The target is a DUF3806 domain-containing protein from Pseudomonadota.

Target sequence: MTLDEEQLLARRQDGLEIFYKELMPVLVDFVDRLGIRPPHEVLNHAEQFAPYLETALADLEPADEDDRVWLTARVAYFVGEYFVQKYKGCWLVNDVKGSKSFARYVVGRFSKFPNGELMIDPFEVSFAFVGSARPRKLGDFLNEVDDSVVKAATLH

Starting binder sequence: SRYISWEFREKLVKKYYEITDLLKKATDDELREARDGVREFQATGSLAGLKRSPAFARIKKEFPNDLDEIDLANALVLALAILKSRQ

Backbone model:
Amino acid sequence: MTLDEEQLLARRQDGLEIFYKELMPVLVDFVDRLGIRPPHEVLNHAEQFAPYLETALADLEPADEDDRVWLTARVAYFVGEYFVQKYKGCWLVNDVKGSKSFARYVVGRFSKFPNGELMIDPFEVSFAFVGSARPRKLGDFLNEVDDSVVKAATLH
Amino acid sequence: SRYISWEFREKLVKKYYEITDLLKKATDDELREARDGVREFQATGSLAGLKRSPAFARIKKEFPNDLDEIDLANALVLALAILKSRQ
Repeated sequence: MTLDEEQLLARRQDGLEIFYKELMPVLVDFVDRLGIRPPHEVLNHAEQFAPYLETALADLEPADEDDRVWLTARVAYFVGEYFVQKYKGCWLVNDVKGSKSFARYVVGRFSKFPNGELMIDPFEVSFAFVGSARPRKLGDFLNEVDDSVVKAATLH
Repeated sequence: SRYISWEFREKLVKKYYEITDLLKKATDDELREARDGVREFQATGSLAGLKRSPAFARIKKEFPNDLDEIDLANALVLALAILKSRQ
């Protein structure tokens, strides 16, 4: 690991708590803007909210690149919380040298799985979803990741 | 410290629900003042208007050492969004 990579990792570690504390109200606001009520229940019932988000996001088109970045971040927050809630996981910084998502905010340490090294990159999932053709099917992306995680957990 | 544990997450979520419940007792005038303070905070980064609002004072009195002022502001943003959805 180079010195620049060590410095990036350290900066992301220092920012993790702030990132998470901002994520919560930003996610609830996003769900509220999509017209999904009551929006705060997304913090405890993300799996139940997923079909409503799928409907709201299926044909949504960002107006420009700033809007696309805005949308990608918020979908990532939902994807991360979906798996954190489903498998009692954690947000963390990926510190695995040489990995694809090194130094990114990821979810993992799922207490319901014995493999403590499993990680999901919610921003990677969100980027693929937002870039997919309309009508977008959020459930397909969530199910693909879920199948991959369950398979990895059983192979340990 | 290198991850947001499930336990830390559960405590934070519970705190946000407690703040929302506390604000259910606020008057329409108190909620309007809090919304104005939140708009100022979001637009400028300044807590001045929010800190003068009765809602902020009530939350700080109830949870004096649980959240810093930025955390309290973010909790108010969340609580006001929740209460708006019930109108």

All structures and outcomes described here are computed predictions, and none comes from a binding measurement.

## Positions 78 and 81

The first variant has methionine in place of Leu78 and valine in place of Ala81, both in the binder's fifth helix. Leu78 rests on the target's Pro25 and Val28, while Ala81 makes no lasting contact. Predicted recognition of the target improves, and this variant becomes the working design.

Met78 keeps the old contacts and reaches target Leu43. Val81 meets target Asp32, which also forms a salt bridge with binder Lys84. The longer and bulkier side chains probably fill space together, though their contributions cannot be separated.

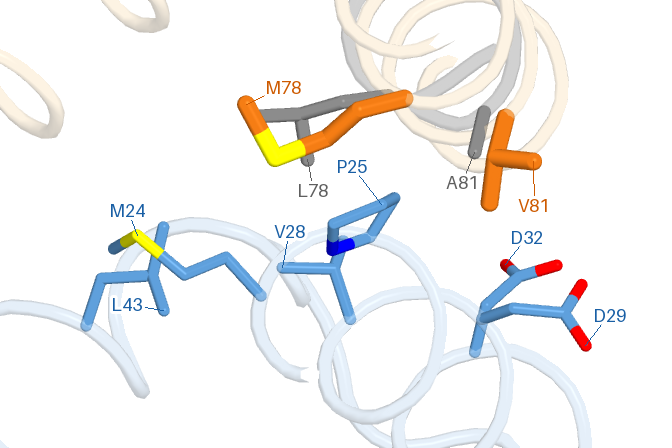
Met78 and Val81 near target Pro25, Val28, Asp32 and Leu43, with old side chains gray, new ones orange and target residues blue. Here and below, any dashes link polar atoms that lie close in one sampled model; some don't hold up in repeat predictions, and the text doesn't count them.

## Position 2

Tyrosine in place of Arg2 alters the binder's N-terminal loop, where the arginine pairs with target Asp95. The replacement is predicted to be affinity-neutral and is not kept. Tyr2 lies against target Gln13 instead, so new packing may offset the lost salt bridge.

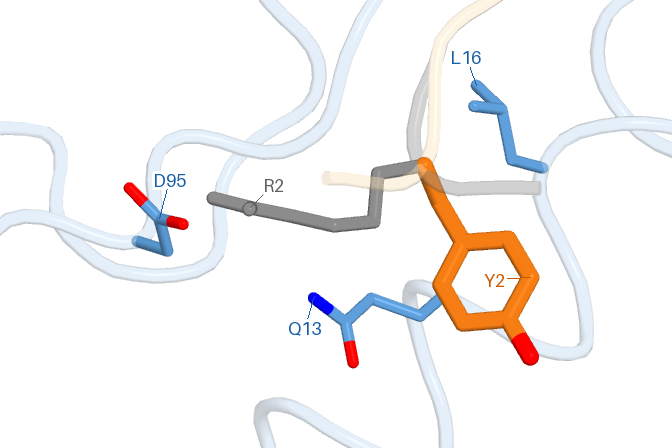
Tyrosine in place of Arg2, with target Gln13, Leu16 and Asp95.

## Positions 3, 4, 12 and 13

This variant puts phenylalanine in place of Tyr3, aspartate in place of Ile4, and isoleucine in place of both Leu12 and Val13. In the loop, Tyr3 touches target Cys90 and Arg109, while Ile4 packs against Leu16, Tyr20 and Trp91 and forms a backbone hydrogen bond with Trp91. In the first helix, Leu12 touches target Tyr20 and Met24, and Val13 touches Leu43. Predicted affinity comes out even with the working design, which stays unchanged.

Phe3 moves to target Glu17, and Asp4 turns to Leu92 and Arg109, forming a salt bridge and a backbone hydrogen bond with the arginine. Both isoleucines touch target Met24. The loop's new polar attachment may compensate for its lost hydrophobic one.

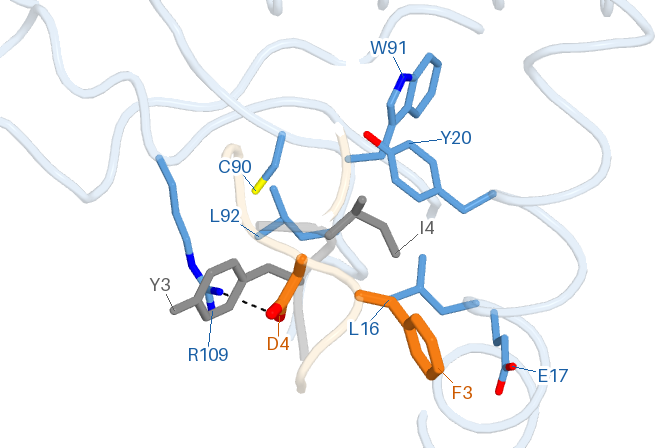
Phe3 and Asp4 in place of Tyr3 and Ile4, with target Glu17, Trp91, Leu92 and Arg109.

## Positions 8 and 9

The first helix receives leucine in place of Phe8 and asparagine in place of Arg9. Phe8 only grazes target Tyr20 and Lys21. Arg9 forms a salt bridge with target Glu81, hydrogen-bonds to Tyr20 and the Leu43 backbone, and packs against Gln85. These replacements are expected to weaken binding and are set aside.

The binder adopts a different pose, in which both new residues make only faint contact. Asparagine lacks arginine's reach and charge, a plausible cause, although Leu8 may contribute.

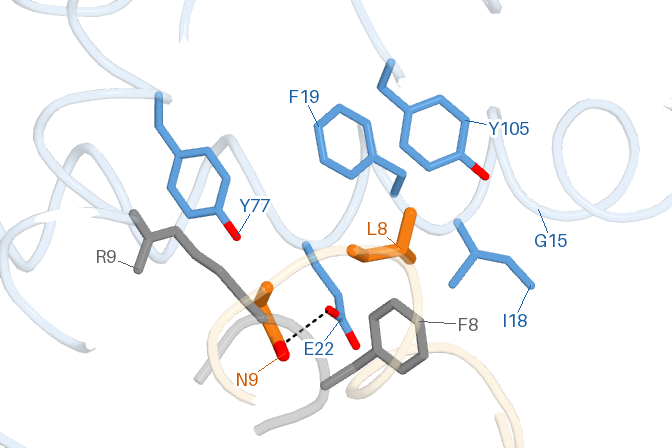
Leu8 and Asn9 near target Ile18, Glu22 and Tyr77, with the old binder laid onto the new pose.

## Positions 82 and 84

Tryptophan in place of Ile82 is combined with threonine in place of Lys84. In the fifth helix, Ile82 touches target His40 and Lys84 pairs with Asp32. Modelled recognition is poorer than in the working design, and the variant is dropped.

Trp82 gains no partner beyond His40, and Thr84 has no steady contact. The variant seems to surrender a salt bridge for bulk that adds little.

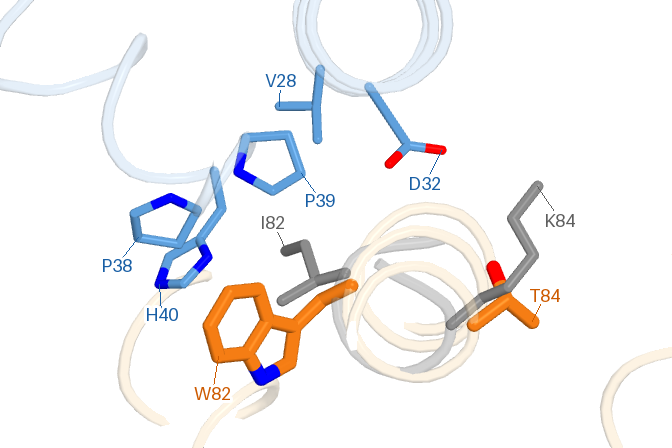
Trp82 and Thr84 in place of Ile82 and Lys84, with target Asp32, Pro39 and His40.

## Positions 4 and 82

Next come valine in place of Ile4, which sits against target Leu16, Tyr20 and Trp91, and arginine in place of Ile82, which touches His40. The pair is predicted to be strongly affinity-reducing and is discarded.

No reliable binding arrangement emerges, so contacts cannot explain the result. Valine may underfill the hydrophobic site, or the new charge may be poorly accommodated.

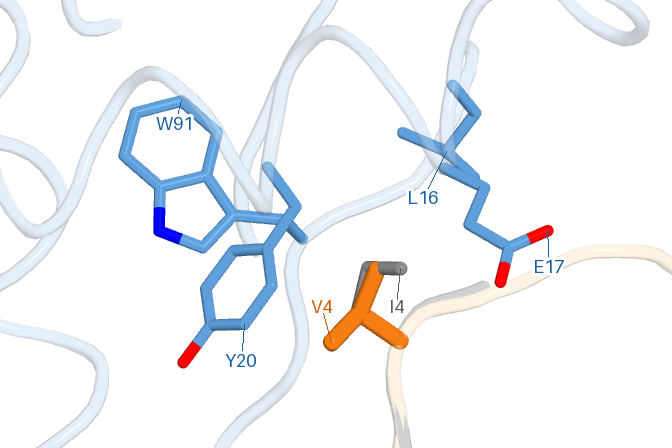
Valine in place of Ile4, with target Leu16, Glu17, Tyr20 and Trp91.

## Position 71

Tyrosine in place of Asp71 removes a fifth-helix carboxylate that pairs with target Lys21. Computed affinity comes out level with the working design, so Asp71 stays. The ring packs against Lys21 while binder Asp68 takes over the salt bridge, which probably makes the original aspartate dispensable.

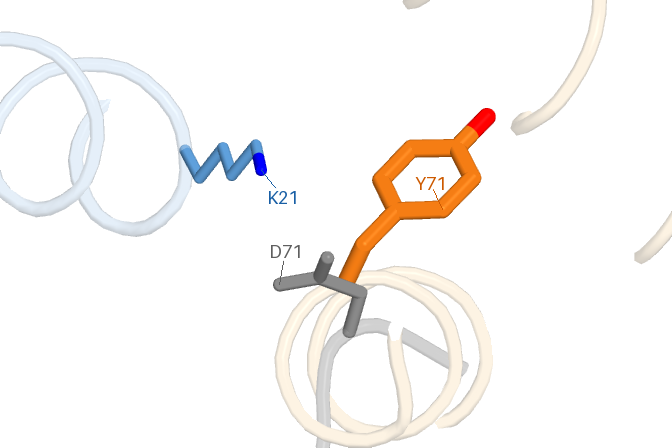
Tyrosine in place of Asp71, beside target Lys21.

## Positions 3 and 8

Phenylalanine in place of Tyr3 and tyrosine in place of Phe8 remove one hydroxyl group and add another. Tyr3 touches target Cys90 and Arg109, and Phe8 brushes Tyr20 and Lys21. The predicted binding is no different, and neither replacement is kept.

Phe3 preserves both contacts, suggesting that the ring does the work here. Tyr8 hydrogen-bonds to target Glu17, but such a bond competes with water and may yield little.

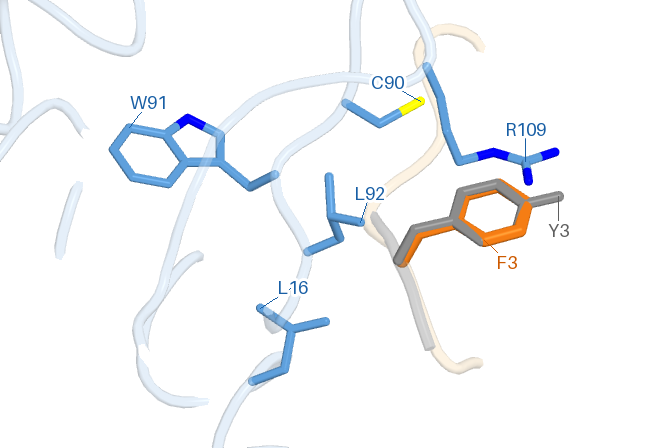
Phenylalanine in place of Tyr3, with target Cys90, Leu92 and Arg109.

## Positions 81 and 82

This variant has alanine in place of Val81, which touches target Asp32, and leucine in place of Ile82, which touches His40. Predicted recognition falls below that of the working design, which is retained.

Both residues keep their partners, so the contacts offer no clear explanation. Smaller volume at 81 or altered branching at 82 could loosen the fit.

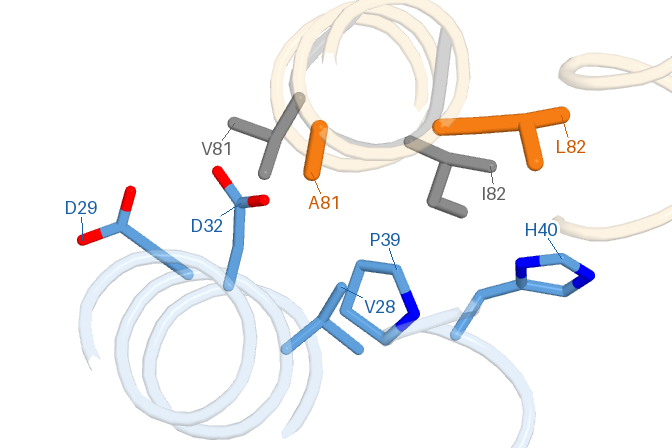
Ala81 and Leu82 in place of Val81 and Ile82, with target Val28, Asp32 and His40.

## Positions 17 and 74

The first helix takes tryptophan in place of Tyr17, and the fifth takes phenylalanine in place of Asn74. Tyr17 hydrogen-bonds to target Glu41, Asn44 and the His40 backbone and packs against Leu43, whereas Asn74 scarcely reaches Pro25. The pair is predicted to be strongly affinity-enhancing and enters the working design.

Trp17 lies against target His40 and Leu43 without the old hydrogen bonds. Phe74 meets target Ile18, Lys21 and Glu22. Burying more nonpolar surface probably outweighs the polar losses.

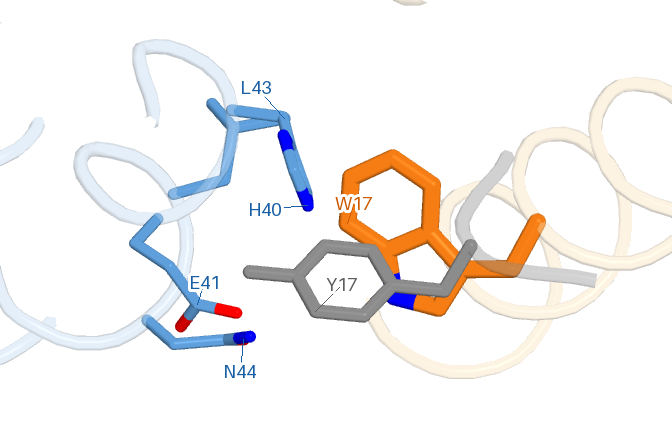
Tryptophan in place of Tyr17, with target His40, Glu41, Leu43 and Asn44.

## Positions 74 and 77

Lysine in place of Phe74 accompanies isoleucine in place of Val77. Phe74 covers target Ile18, Lys21 and Glu22, and Val77, a helical turn away, touches Pro25. Modelled affinity comes out far behind the working design, and both replacements are rejected.

Lys74 forms a salt bridge with target Glu22, but the ring's packing disappears and Ile77 finds no stable partner. A charge pair appears to be poor compensation for hydrophobic coverage here.

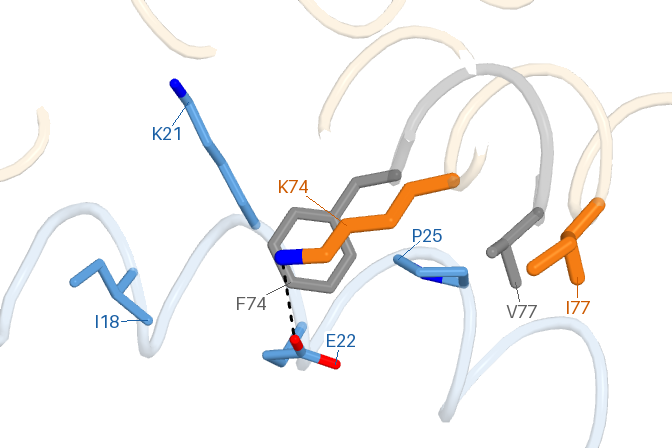
Lys74 and Ile77 in place of Phe74 and Val77, with target Ile18, Lys21, Glu22 and Pro25.

## Position 17

Tyrosine in place of Trp17 restores the original residue where the indole touches target His40 and Leu43. This replacement should, by prediction, make binding much weaker, so tryptophan stays.

Tyr17 keeps His40 and hydrogen-bonds to target Asn44, but loses Leu43. As the only change, it shows that tryptophan matters in this Phe74 background, probably through its broader ring.

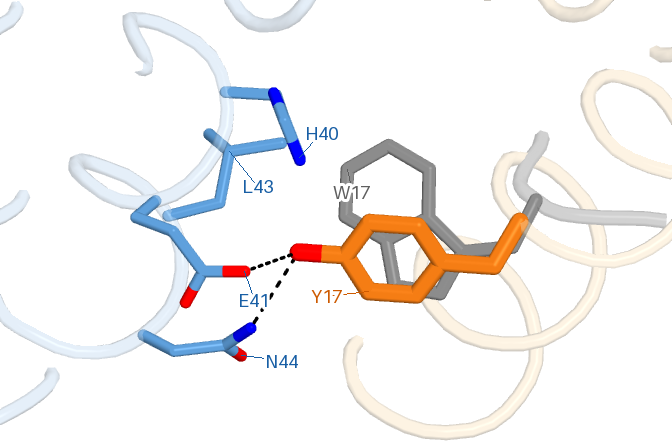
Tyrosine in place of Trp17, with target His40, Glu41, Leu43 and Asn44.

## Position 4

Phenylalanine in place of Ile4 enlarges the loop residue that contacts target Leu16, Glu17, Tyr20 and Trp91. Computed recognition is poorer than in the working design, and isoleucine remains.

Phe4 loses both the packing and the backbone hydrogen bond with Trp91, and binder Arg9 loses its hydrogen bond to target Tyr20. The ring may be too bulky to let the loop settle against the target's strand.

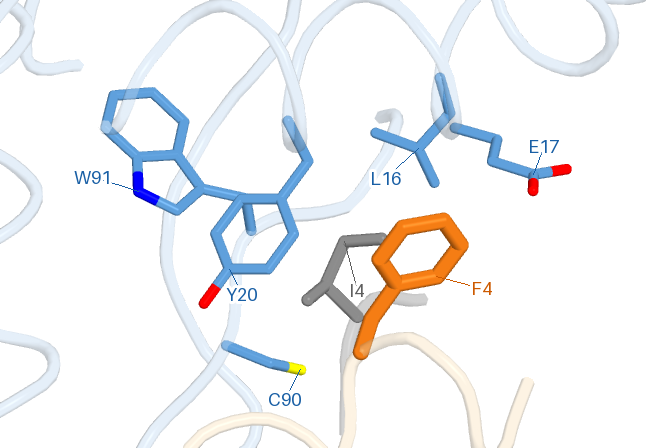
Phenylalanine in place of Ile4, with target Leu16, Glu17, Tyr20 and Trp91.

## Position 18

Aspartate in place of Glu18 shortens a first-helix side chain that has no steady target contact. The replacement is predicted to be affinity-enhancing and joins the working design.

Asp18 makes no steady contact either. Elsewhere, binder Phe8 gains target Tyr20, Arg9 gains Gln85, and Val13 shifts from Met24 to Leu43, while Trp17 loses Leu43. The helix may settle differently, but these exchanges do not clearly explain the gain.

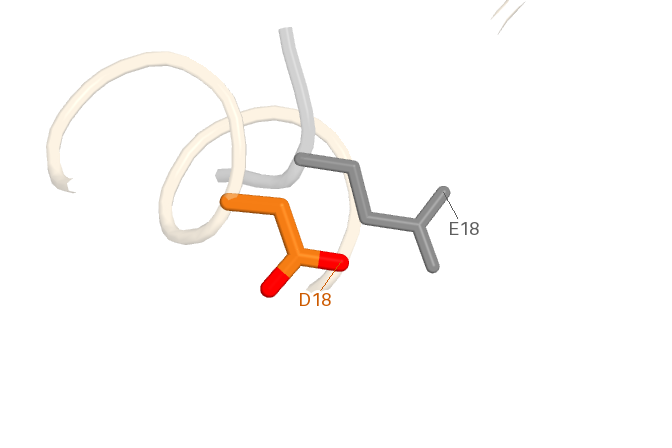
Aspartate in place of Glu18, with no target residue close enough to be drawn.

## Positions 6 and 74

This variant carries tyrosine in place of Trp6 and glutamine in place of Phe74. Trp6, in the first helix, rests on target Val84, Gln85 and Lys88, and Phe74 now sits on Pro25 and Val28. Predicted affinity comes out far behind, leaving the working design unchanged.

Tyr6 loses Gln85, and Gln74 only skims target Lys21 and Glu22. Either could be costly, although the result echoes the earlier variant with a polar residue at 74.

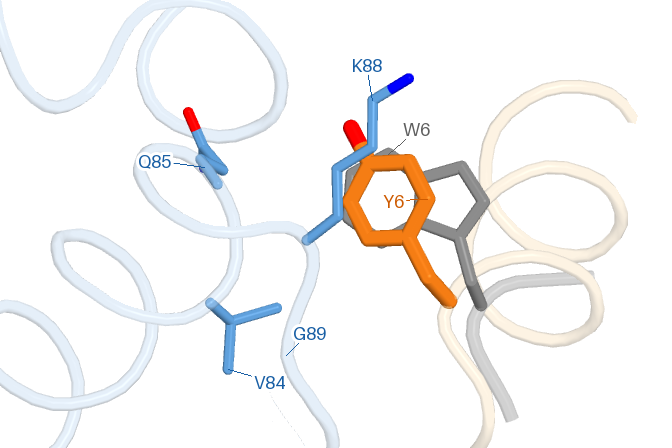
Tyrosine in place of Trp6, with target Val84, Gln85 and Lys88.

## Positions 17, 22, 70 and 74

Here the binder receives tyrosine in place of Trp17, isoleucine in place of Leu22, alanine in place of Ile70 and methionine in place of Phe74. Trp17 touches target His40, Glu41 and Asn44, while Leu22 has no steady contact. Ile70 touches target Lys21, Glu22 and Pro25, and Phe74 touches Pro25 and Val28. Together the replacements are expected to tighten binding, and all are carried forward.

Tyr17 keeps the packing and adds hydrogen bonds to Glu41 and Asn44, while Ile22 stays clear of the target. Ala70 retains only Lys21, Met74 extends to target Met24, and binder Ala73 meets Pro25. Smaller or more flexible side chains may let the fifth helix seat better. Since Tyr17 alone fared badly, its value seems to depend on the rest of the binder.

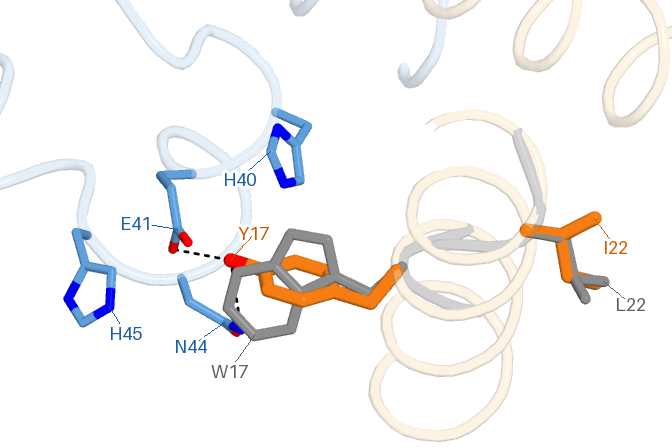
Tyr17 and Ile22 in place of Trp17 and Leu22, with target His40, Glu41, Asn44 and His45.

## Positions 4, 13, 20 and 84

Arginine in place of Ile4 is combined with glutamine in place of Val13 and serine in place of both Thr20 and Lys84. Ile4 occupies the site around target Trp91, Val13 touches Leu43, and Thr20 touches His40. Lys84 pairs with target Asp32, near the like charge of Arg37. Predicted recognition is far poorer than in the working design, and the variant is discarded.

No dependable pose is found. Making hydrophobic contacts polar while removing a salt bridge could account for this, but no single replacement can be blamed.

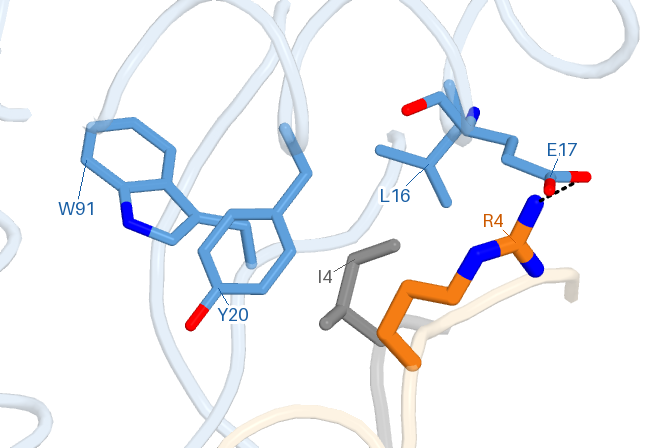
Arginine in place of Ile4, with target Leu16, Glu17, Tyr20 and Trp91.

## Positions 12 and 84

Aspartate in place of Leu12 alters a residue packed on target Tyr20, and tyrosine in place of Lys84 removes the partner of target Asp32. The pair is predicted to be strongly affinity-reducing and is not kept.

The binder shifts to another pose, with Asp12 paired to target Arg12 and Tyr84 making no lasting contact. The cost of burying a carboxylate against Tyr20, along with the lost salt bridge, may disfavor the original arrangement.

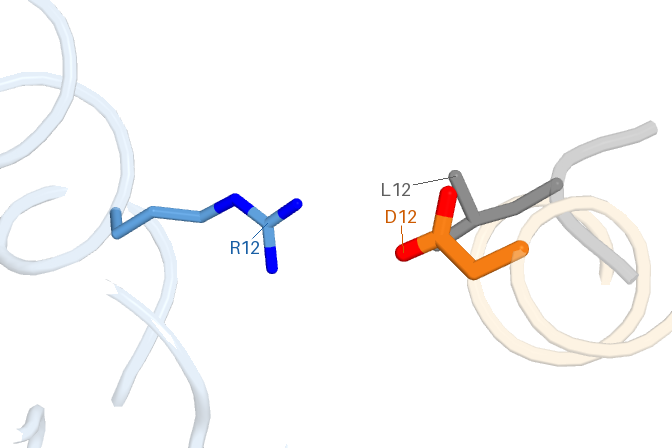
Aspartate in place of Leu12 beside target Arg12, with the old binder laid onto the new pose.

## The resulting design

The best design overall carries Asp18, Ile22, Ala70, Met74, Met78 and Val81. Its interface is modelled with confidence, and it is predicted to bind far better than the starting binder.

Final binder sequence: SRYISWEFREKLVKKYYDITDILKKATDDELREARDGVREFQATGSLAGLKRSPAFARIKKEFPNDLDEADLAMALVMALVILKSRQ

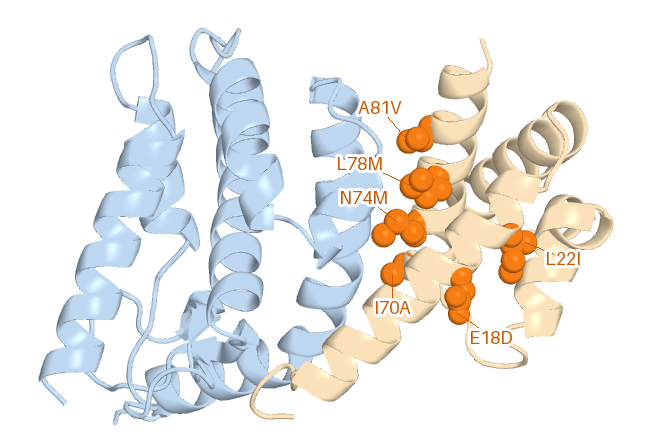
The final complex, with the target pale blue, the binder pale orange and side chains that differ from the start as orange spheres.

## What the target favors

The predictions favor hydrophobic coverage of target Met24, Pro25 and Val28. Binder position 74 does well with methionine or phenylalanine, supported by Val77, Met78 and Val81, while variants with lysine or glutamine at 74 fare badly. Position 17 suits an aromatic ring against target His40: tryptophan alongside Phe74, or tyrosine in the Ala70 and Met74 background.

Near the N-terminus, the predictions favor Ile4 against target Trp91, with its backbone hydrogen bond intact, flanked by an aromatic residue at 3 and Trp6. Phenylalanine at 4 is unfavorable, and aspartate merely breaks even in a rearranged loop. Leucine or isoleucine suits position 12, against target Tyr20.

The charged residues most worth preserving appear to be Arg9, facing target Glu81, and Lys84, facing target Asp32, although neither is tested alone. The salt bridges at 2 and 71 are replaceable, and no variant that alters Ile82 helps. Above all, the predictions discourage giving up well-fitted hydrophobic packing for an isolated charge pair.